A binder for this site on the bacterial phosphocarrier protein HPr faced two kinds of chemistry at once. Exposed methionines and an isoleucine formed a greasy patch, while arginine, lysine, histidine and asparagine lay around it. The problem was to cover the patch without stripping water from polar groups that received no partner in return.

The target sequence was: MLKQSIEIINKLGLHARASNKFTQTASQFKSEVWVTKNGSRVNGKSIMGLMMLAAAKGTVIELETDGADEAEAMRALTDLINGYFGEGE

The starting nanobody was: QVQLVESGGGLVQPGGSLRLSCAASGFTLDIYAMTWVRQAPGKGPEWIATIAEDGETFYADSTKGRFTISRDNAKNTLYLQMTSLKPEDTALYYCARFVRDPSGDKAKLYRGPGTQVTVSS

In silico complex, binder last:
Amino acid sequence: MLKQSIEIINKLGLHARASNKFTQTASQFKSEVWVTKNGSRVNGKSIMGLMMLAAAKGTVIELETDGADEAEAMRALTDLINGYFGEGE
Amino acid sequence: QVQLVESGGGLVQPGGSLRLSCAASGFTLDIYAMTWVRQAPGKGPEWIATIAEDGETFYADSTKGRFTISRDNAKNTLYLQMTSLKPEDTALYYCARFVRDPSGDKAKLYRGPGTQVTVSS
Repeated sequence: MLKQSIEIINKLGLHARASNKFTQTASQFKSEVWVTKNGSRVNGKSIMGLMMLAAAKGTVIELETDGADEAEAMRALTDLINGYFGEGE
Repeated sequence: QVQLVESGGGLVQPGGSLRLSCAASGFTLDIYAMTWVRQAPGKGPEWIATIAEDGETFYADSTKGRFTISRDNAKNTLYLQMTSLKPEDTALYYCARFVRDPSGDKAKLYRGPGTQVTVSS
């Protein structure tokens, strides 16, 4: 199991498009993926869960990946976030 | 008062089609991301499709290619066109709006009561 804190840096945060990209990326891996904000922990493969977090730009979340491909999952998700979910801003 | 009311469900044979409607009142539909969710008996909620504020659409893998989310802004109504229906599509289908809580901790989920879809031979 890996845990890492990361800041949401894209302009719109975990809105519908970003949340969809997150869940599509997370679902490529067999590892469990969990996202925590302010004590609220949601399934990272659930777009409904991610949208419920309402993580705006500047929010620090905690990523957890747990499974055989947990390192690959963590890298893919952190790269996605640091790449602004592909939104250019 | 925000209200979402789903309709168009019913009994349909496998391979059939249905169009679900979600009439919104108390807010303008196209300024929010809108979502269809289904829940089968004894199962947790399953995300089906989302249409973003700008009209971009996203689909769950289980329904991709068979279901289409759309909206009619003049009627303030969200739709789910379902084709090639299977018995495993049997569920309560509801639409939902995510609204960020002004206190900032969580989005609020506002959903309608749902419309039942039953796919049976």

All structures here were modeled, so every effect on binding is a prediction rather than a measurement. Numbering runs sequentially along each chain, without an antibody scheme, and residues belong to the binder unless assigned to the target. Each candidate was made from the best design so far, called the template.

The first candidate combined A107L and L109K in CDR3. A107 had rested against target M52 and shared a backbone hydrogen bond with it, while L109 had only grazed target M48 and M52. The candidate was inferior by the score. It could not be placed reliably on the target, so contacts could not show which replacement was responsible.

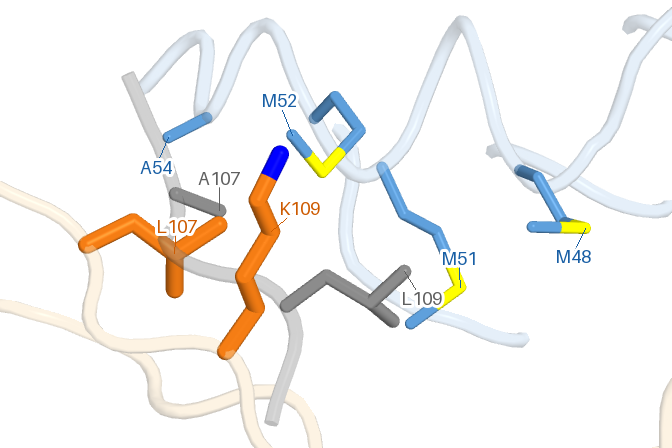
A107L and L109K are laid onto the template's pose near target M48, M51, M52 and A54, with old side chains gray, new ones orange and target residues blue. Throughout, dashed lines are the polar contacts of just the one model drawn; a bond that most other predictions lack is treated as absent in the text.

Next came F58L in CDR2, with D105N and K106R in CDR3. F58 had leaned on target R17 and N20, D105 had made a backbone hydrogen bond to target K37, and K106 had brushed target M52, L53 and A54. The score was about level, and the template stayed. L58 lay against target A16 and N20, N105 lost the hydrogen bond, and R106 settled onto target M52, so gains may have offset losses.

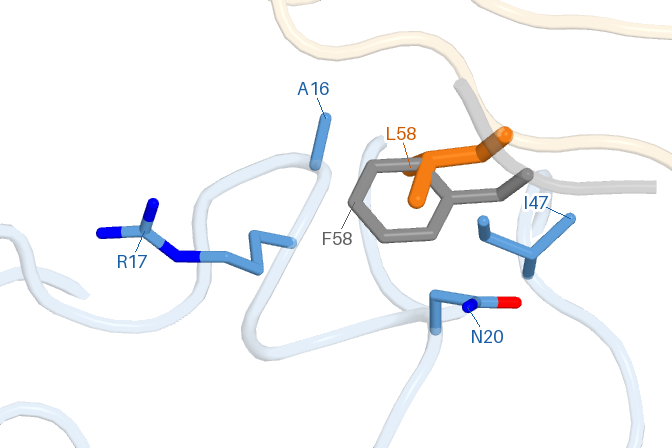
F58L is shown with target A16, R17, N20 and I47.

Y59N in CDR2 and K108D in CDR3 altered residues that had only skimmed target Q24 and M52, respectively. This candidate roughly tied with the template and was set aside. Neither new residue kept a steady contact, suggesting that those light touches had contributed little.

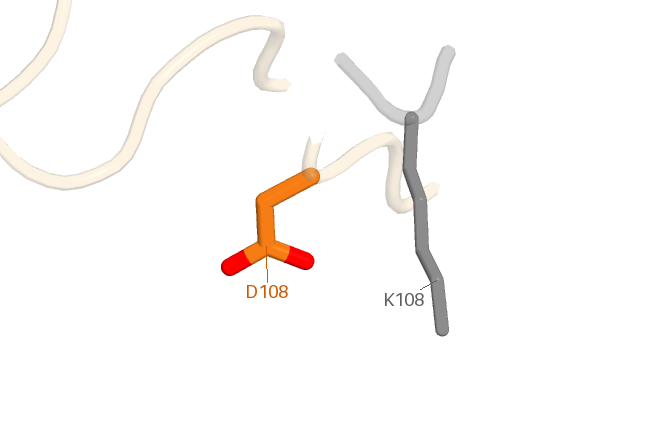
K108D is shown with no target residue close enough to draw.

A107V, K108G and L109T rewrote a stretch of CDR3 where A107 had held target M52 and the other two had lain at its fringe. By the score, the result was inferior. No dependable binding mode emerged. Two beta-branched residues flanking a glycine might have changed the loop's preferred shape.

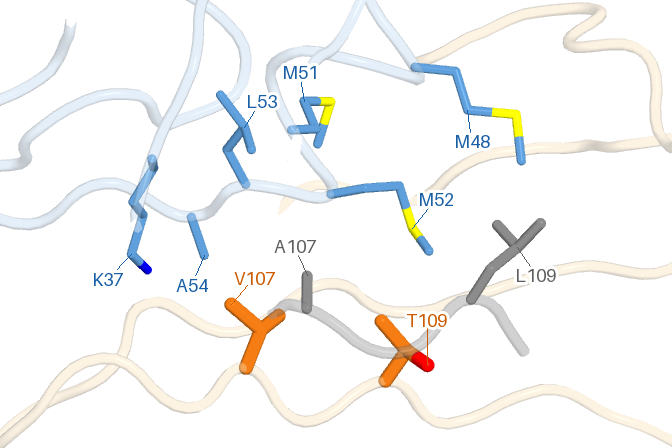
A107V and L109T appear near target K37, M48, M51, M52, L53 and A54.

Another candidate paired Y32L in CDR1 with T50I in CDR2. Y32 had made no lasting contact, and T50 had just reached target A16. The pair proved superior by the score and became the template. L32 still had no steady partner, but I50 nestled against target I47 and M51. F58 also gained target I47, and framework T35 took over from V37 against target M48. Exchanging a hydroxyl for more hydrocarbon beside the greasy patch was a plausible reason, although T50I was not tested alone.

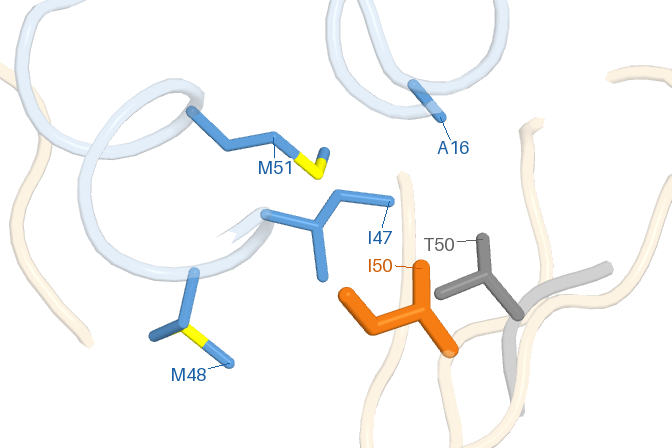
T50I is shown among target A16, I47, M48 and M51.

E56D shortened a CDR2 residue that had lain along target R17 and formed a salt bridge with it, while K108W enlarged one at the edge of target M52. The score hardly moved, and neither was kept. D56 preserved the salt bridge, and the tryptophan remained peripheral. The backbone hydrogen bonds from D105 to target K37 and from A107 to target M52 disappeared without an evident net cost.

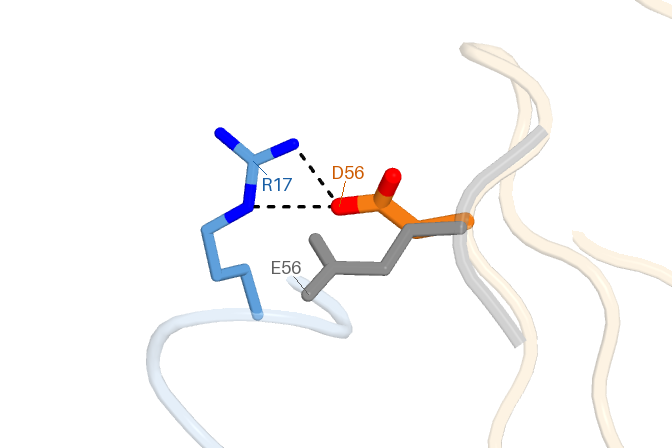
E56D is shown beside target R17.

The reversal I50T came with A52S in CDR2 and A107L. I50 had pressed on target I47 and M51, A52 had grazed target A16, and A107 had held target M52. The candidate was about equal by the score, leaving the template in place. T50 lost its nonpolar contacts, F58 lost target I47, and S52 stayed marginal. However, L107 kept the backbone bond and covered target A54 as well as M52, while D105 gained a salt bridge to target K37 and a hydrogen bond to target N38. These gains may have paid for the losses, and leucine could evidently fit at position 107 in this setting.

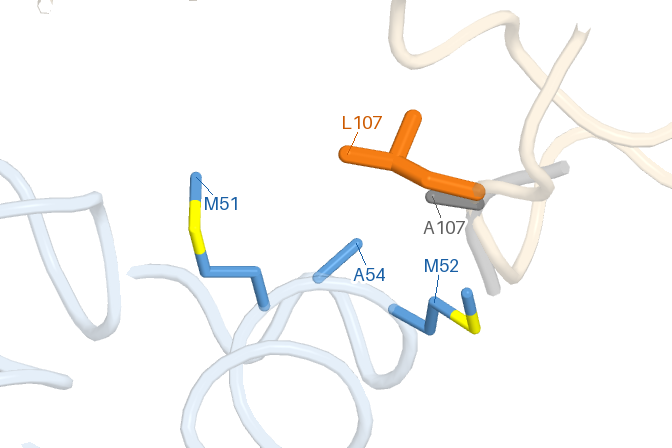
A107L appears with target M51, M52 and A54.

F58Y, D105S and L109F followed. In the template, F58 spanned target A16, R17, N20 and I47, D105 made its backbone bond to target K37, and L109 now rested on target M52. This combination was inferior by the score. Y58 retained only target R17 and N20, S105 lost the bond, and T35 left target M48. F109 covered both target M48 and M52, but that apparently did not make up for a thinner interface elsewhere.

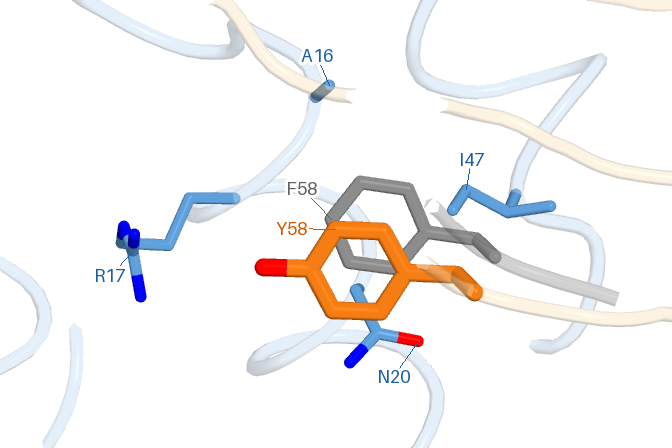
F58Y is shown against target A16, R17, N20 and I47.

I50F, K106Y and K108M changed the residue seated on target I47 and M51, along with two lysines that had only glancing contacts around target M52. The score rated this candidate far inferior. Modeling gave no trustworthy complex. A rigid ring may have crowded the space that suited I50, though the CDR3 replacements could also have been responsible.

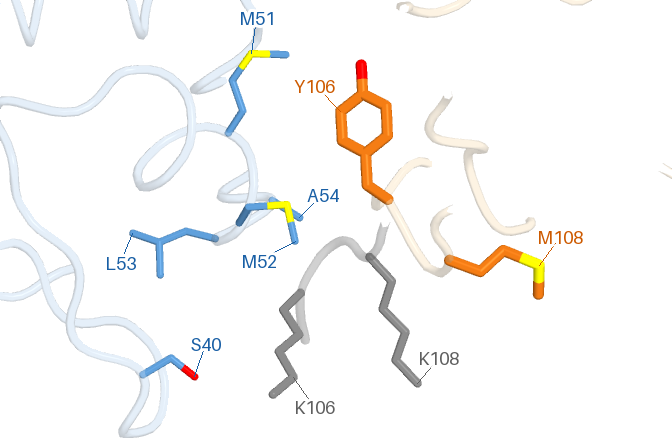
K106Y and K108M are laid onto the template's pose near target S40, M51, M52, L53 and A54.

I50T and F58L were then combined with F98E in CDR3. I50 and F58 had shared target I47, and F98 had covered target M48, M51 and M52. The candidate came out far inferior by the score and had no reliable pose. The first two replacements had each appeared in level candidates, which cast suspicion on F98E, since burying a carboxylate among methionines is costly. Losing nonpolar surface at three positions together may also have mattered.

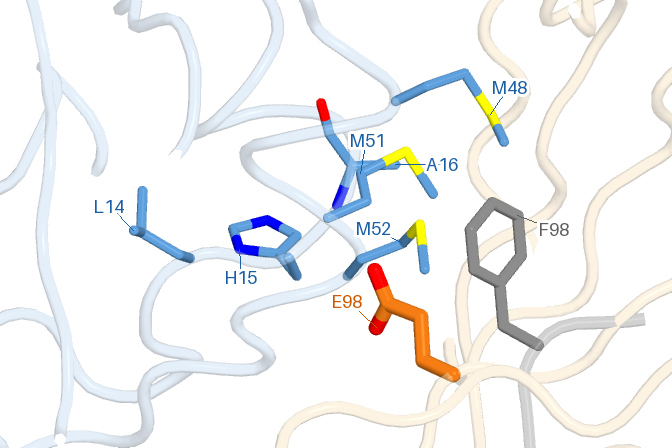
F98E is shown with target L14, H15, A16, M48, M51 and M52.

D54E lengthened a CDR2 acid that had formed a salt bridge with target R17, and F98Y added a hydroxyl to the ring lying on the target's methionines. Superior by the score, this candidate became the template. E54 kept the salt bridge, while Y98 lay on target M51 and M52 and hydrogen-bonded to the backbone of that M51. Tyrosine can cover nonpolar surface while satisfying a polar group at its edge, which may have helped, as may the longer reach of glutamate.

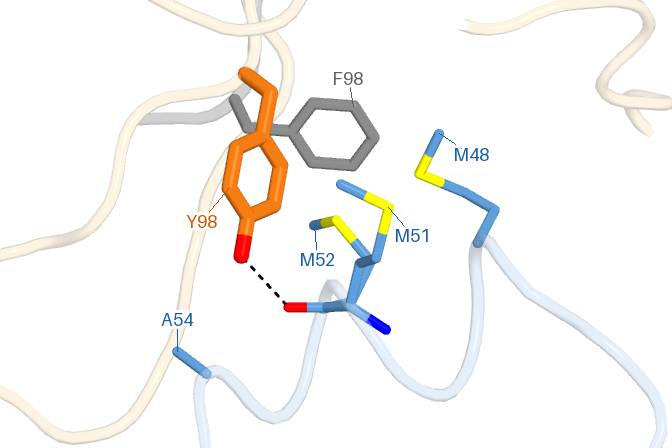
F98Y appears among target M48, M51, M52 and A54.

Y98R and D105T replaced that tyrosine on target M51 and M52 and the aspartate bonded to target K37. The outcome was far inferior by the score. R98 still hydrogen-bonded to the backbone of target M51 but packed only against target M52, and T105 lost its bond. The hydrogen bond at position 98 was thus not enough to rescue the candidate, perhaps because a charge had replaced a ring over the patch.

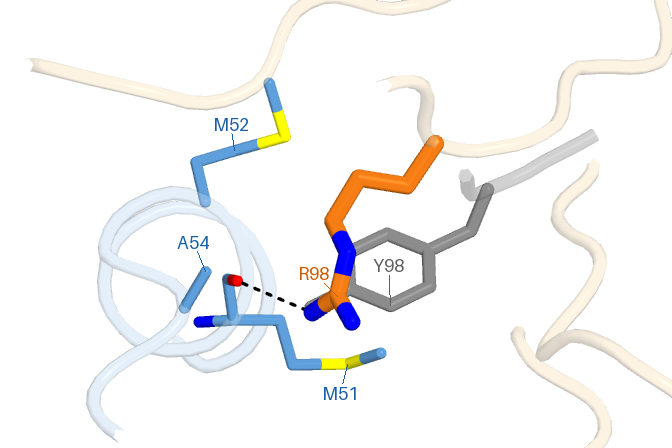
Y98R is shown with target M51, M52 and A54.

A52E, E54K and F58P all fell in CDR2. A52 had skimmed target A16, E54 had paired with target R17, and F58 had stretched from that arginine's helix to target I47. This candidate was also far inferior by the score, and its placement was uncertain. Lysine might have repelled the arginine, glutamate might have been crowded, and proline both removed an aromatic face and constrained the backbone.

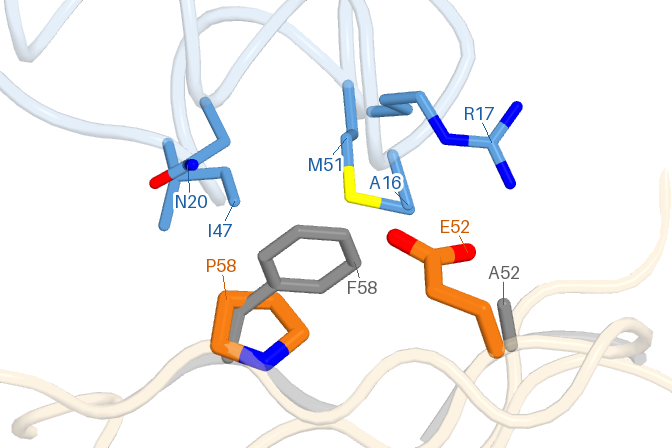
F58P and A52E are laid onto the template's pose near target A16, R17, N20, I47 and M51.

E54D and F58Y revisited the acid paired with target R17 and the ring on target A16, R17, N20 and I47. The score was essentially unchanged, so the template stood. D54 had no steady contact, and Y58 kept all the ring's partners except the arginine. A salt bridge from position 54 therefore seemed dispensable here, possibly because E56 remained available, and tyrosine seemed tolerable at position 58.

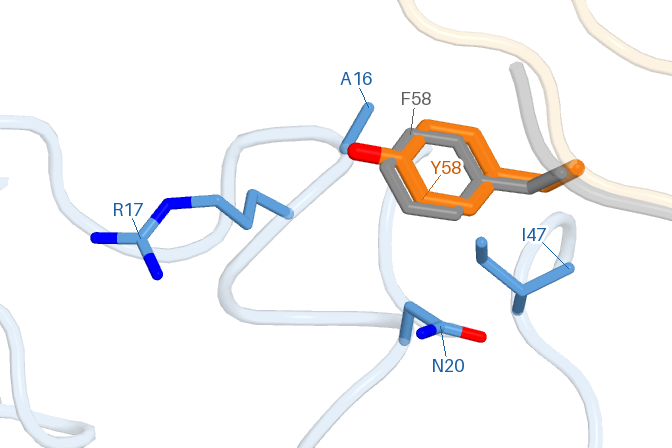
F58Y appears beside target A16, R17, N20 and I47.

A33G, E56D and L109E placed one replacement in each CDR. A33 had lightly touched target M51, E56 had formed a salt bridge with target R17, and L109 had rested on target M48 and M52. The candidate was superior by the score, and all three were carried forward. D56 both paired with and lay against the arginine, while G33 grazed target A16 and M51. Its neighbor L32 now packed against target H15 and M51 and formed a backbone-to-backbone hydrogen bond with target A16. Meanwhile, E109 had no steady contact and Y98 lost its hydrogen bond. Glycine may have let CDR1 settle closer, though its share of the gain was not isolated.

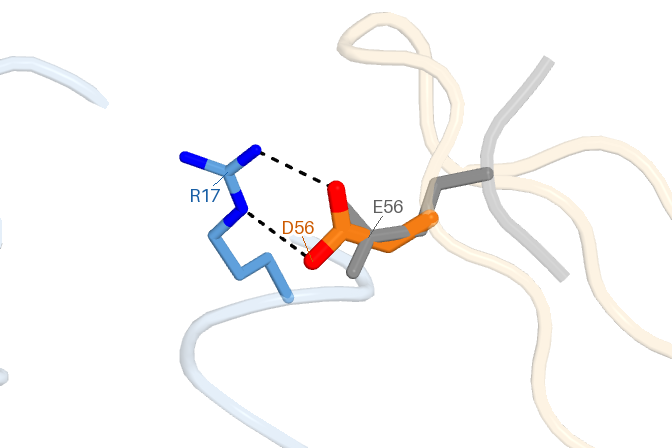
E56D is shown next to target R17.

I50V, F58M and R100F came next. I50 had been seated on target I47 and M48, and F58 on target A16, R17, N20 and I47. In CDR3, R100 had hydrogen-bonded to the backbone of target L12, A54 and A55. By the score, the candidate was far inferior, and no credible pose was found. Phenylalanine's side chain cannot donate those hydrogen bonds, a likely cost, and the other replacements may have loosened the packing.

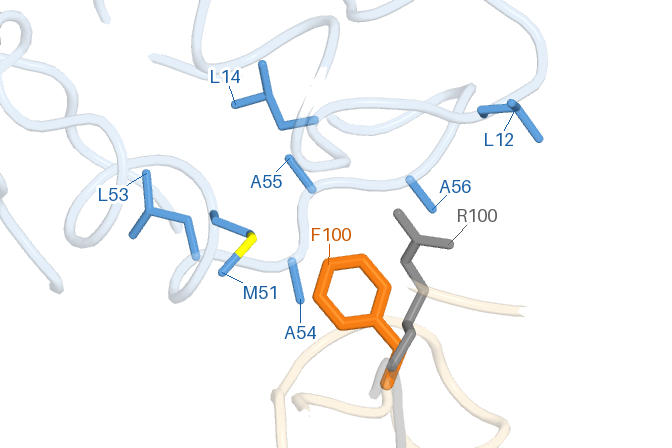
R100F is laid onto the template's pose near target L12, L14, M51, L53, A54, A55 and A56.

L32V, E54Y and Y98L again altered all three CDRs. L32 had engaged target H15, A16, M51 and A54, and Y98 had covered the three methionines. E54 had hydrogen-bonded to target H15 and leaned on target R17, though near the like charge of target E87. This candidate was far inferior by the score. Without a dependable complex the cause stayed open, but two smaller side chains may have left the patch poorly covered.

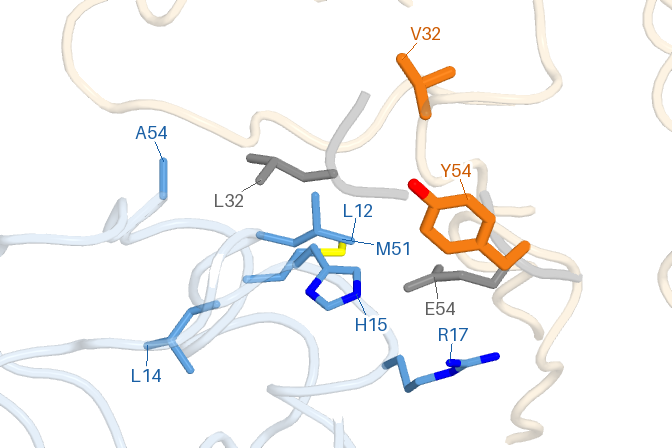
E54Y and L32V are laid onto the template's pose near target L12, L14, H15, R17, M51 and A54.

The best design overall carried Y32L, A33G, T50I, D54E, E56D, F98Y and L109E. It was far superior to the start by the score, and its interface was predicted with moderate confidence.

Its sequence was: QVQLVESGGGLVQPGGSLRLSCAASGFTLDILGMTWVRQAPGKGPEWIAIIAEEGDTFYADSTKGRFTISRDNAKNTLYLQMTSLKPEDTALYYCARYVRDPSGDKAKEYRGPGTQVTVSS

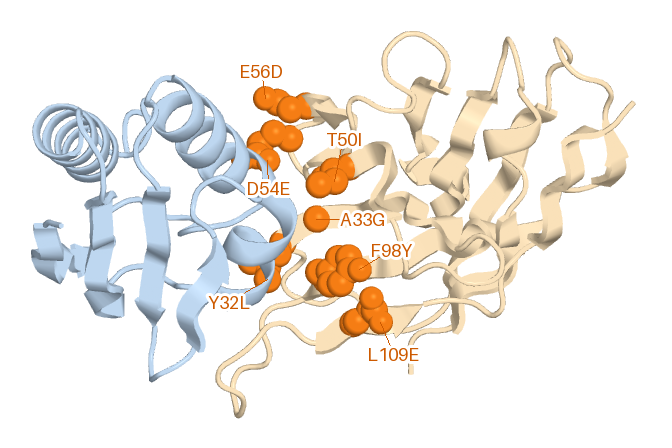
The whole final complex is shown with the target pale blue, the binder pale orange and side chains that differ from the start as orange spheres.

The predictions favored a nonpolar center, with framework W47 and a medium-sized aliphatic residue, I50, on target I47 and M48. They favored aromatic rings beside it: Y98 over the target's methionines, and phenylalanine or tyrosine at position 58 between target N20 and I47. Leucine at position 32, next to glycine at 33, extended this surface toward target H15.

At the rim, the favored design offered an acid at position 56 to target R17, glutamate at 54 to target H15, and arginine at 100 to the target's loop backbone. D105 met target K37 and N38, and the backbone of A107 paired with target M52. Positions 59 and 108 seemed more forgiving, and 109 did not have to be nonpolar. Although replacements always came in groups, the predictions argued against a charge or the loss of the ring at 98, a bulky ring at 50, proline at 58, a positive charge facing target R17, and giving up the hydrogen bond donors at 100.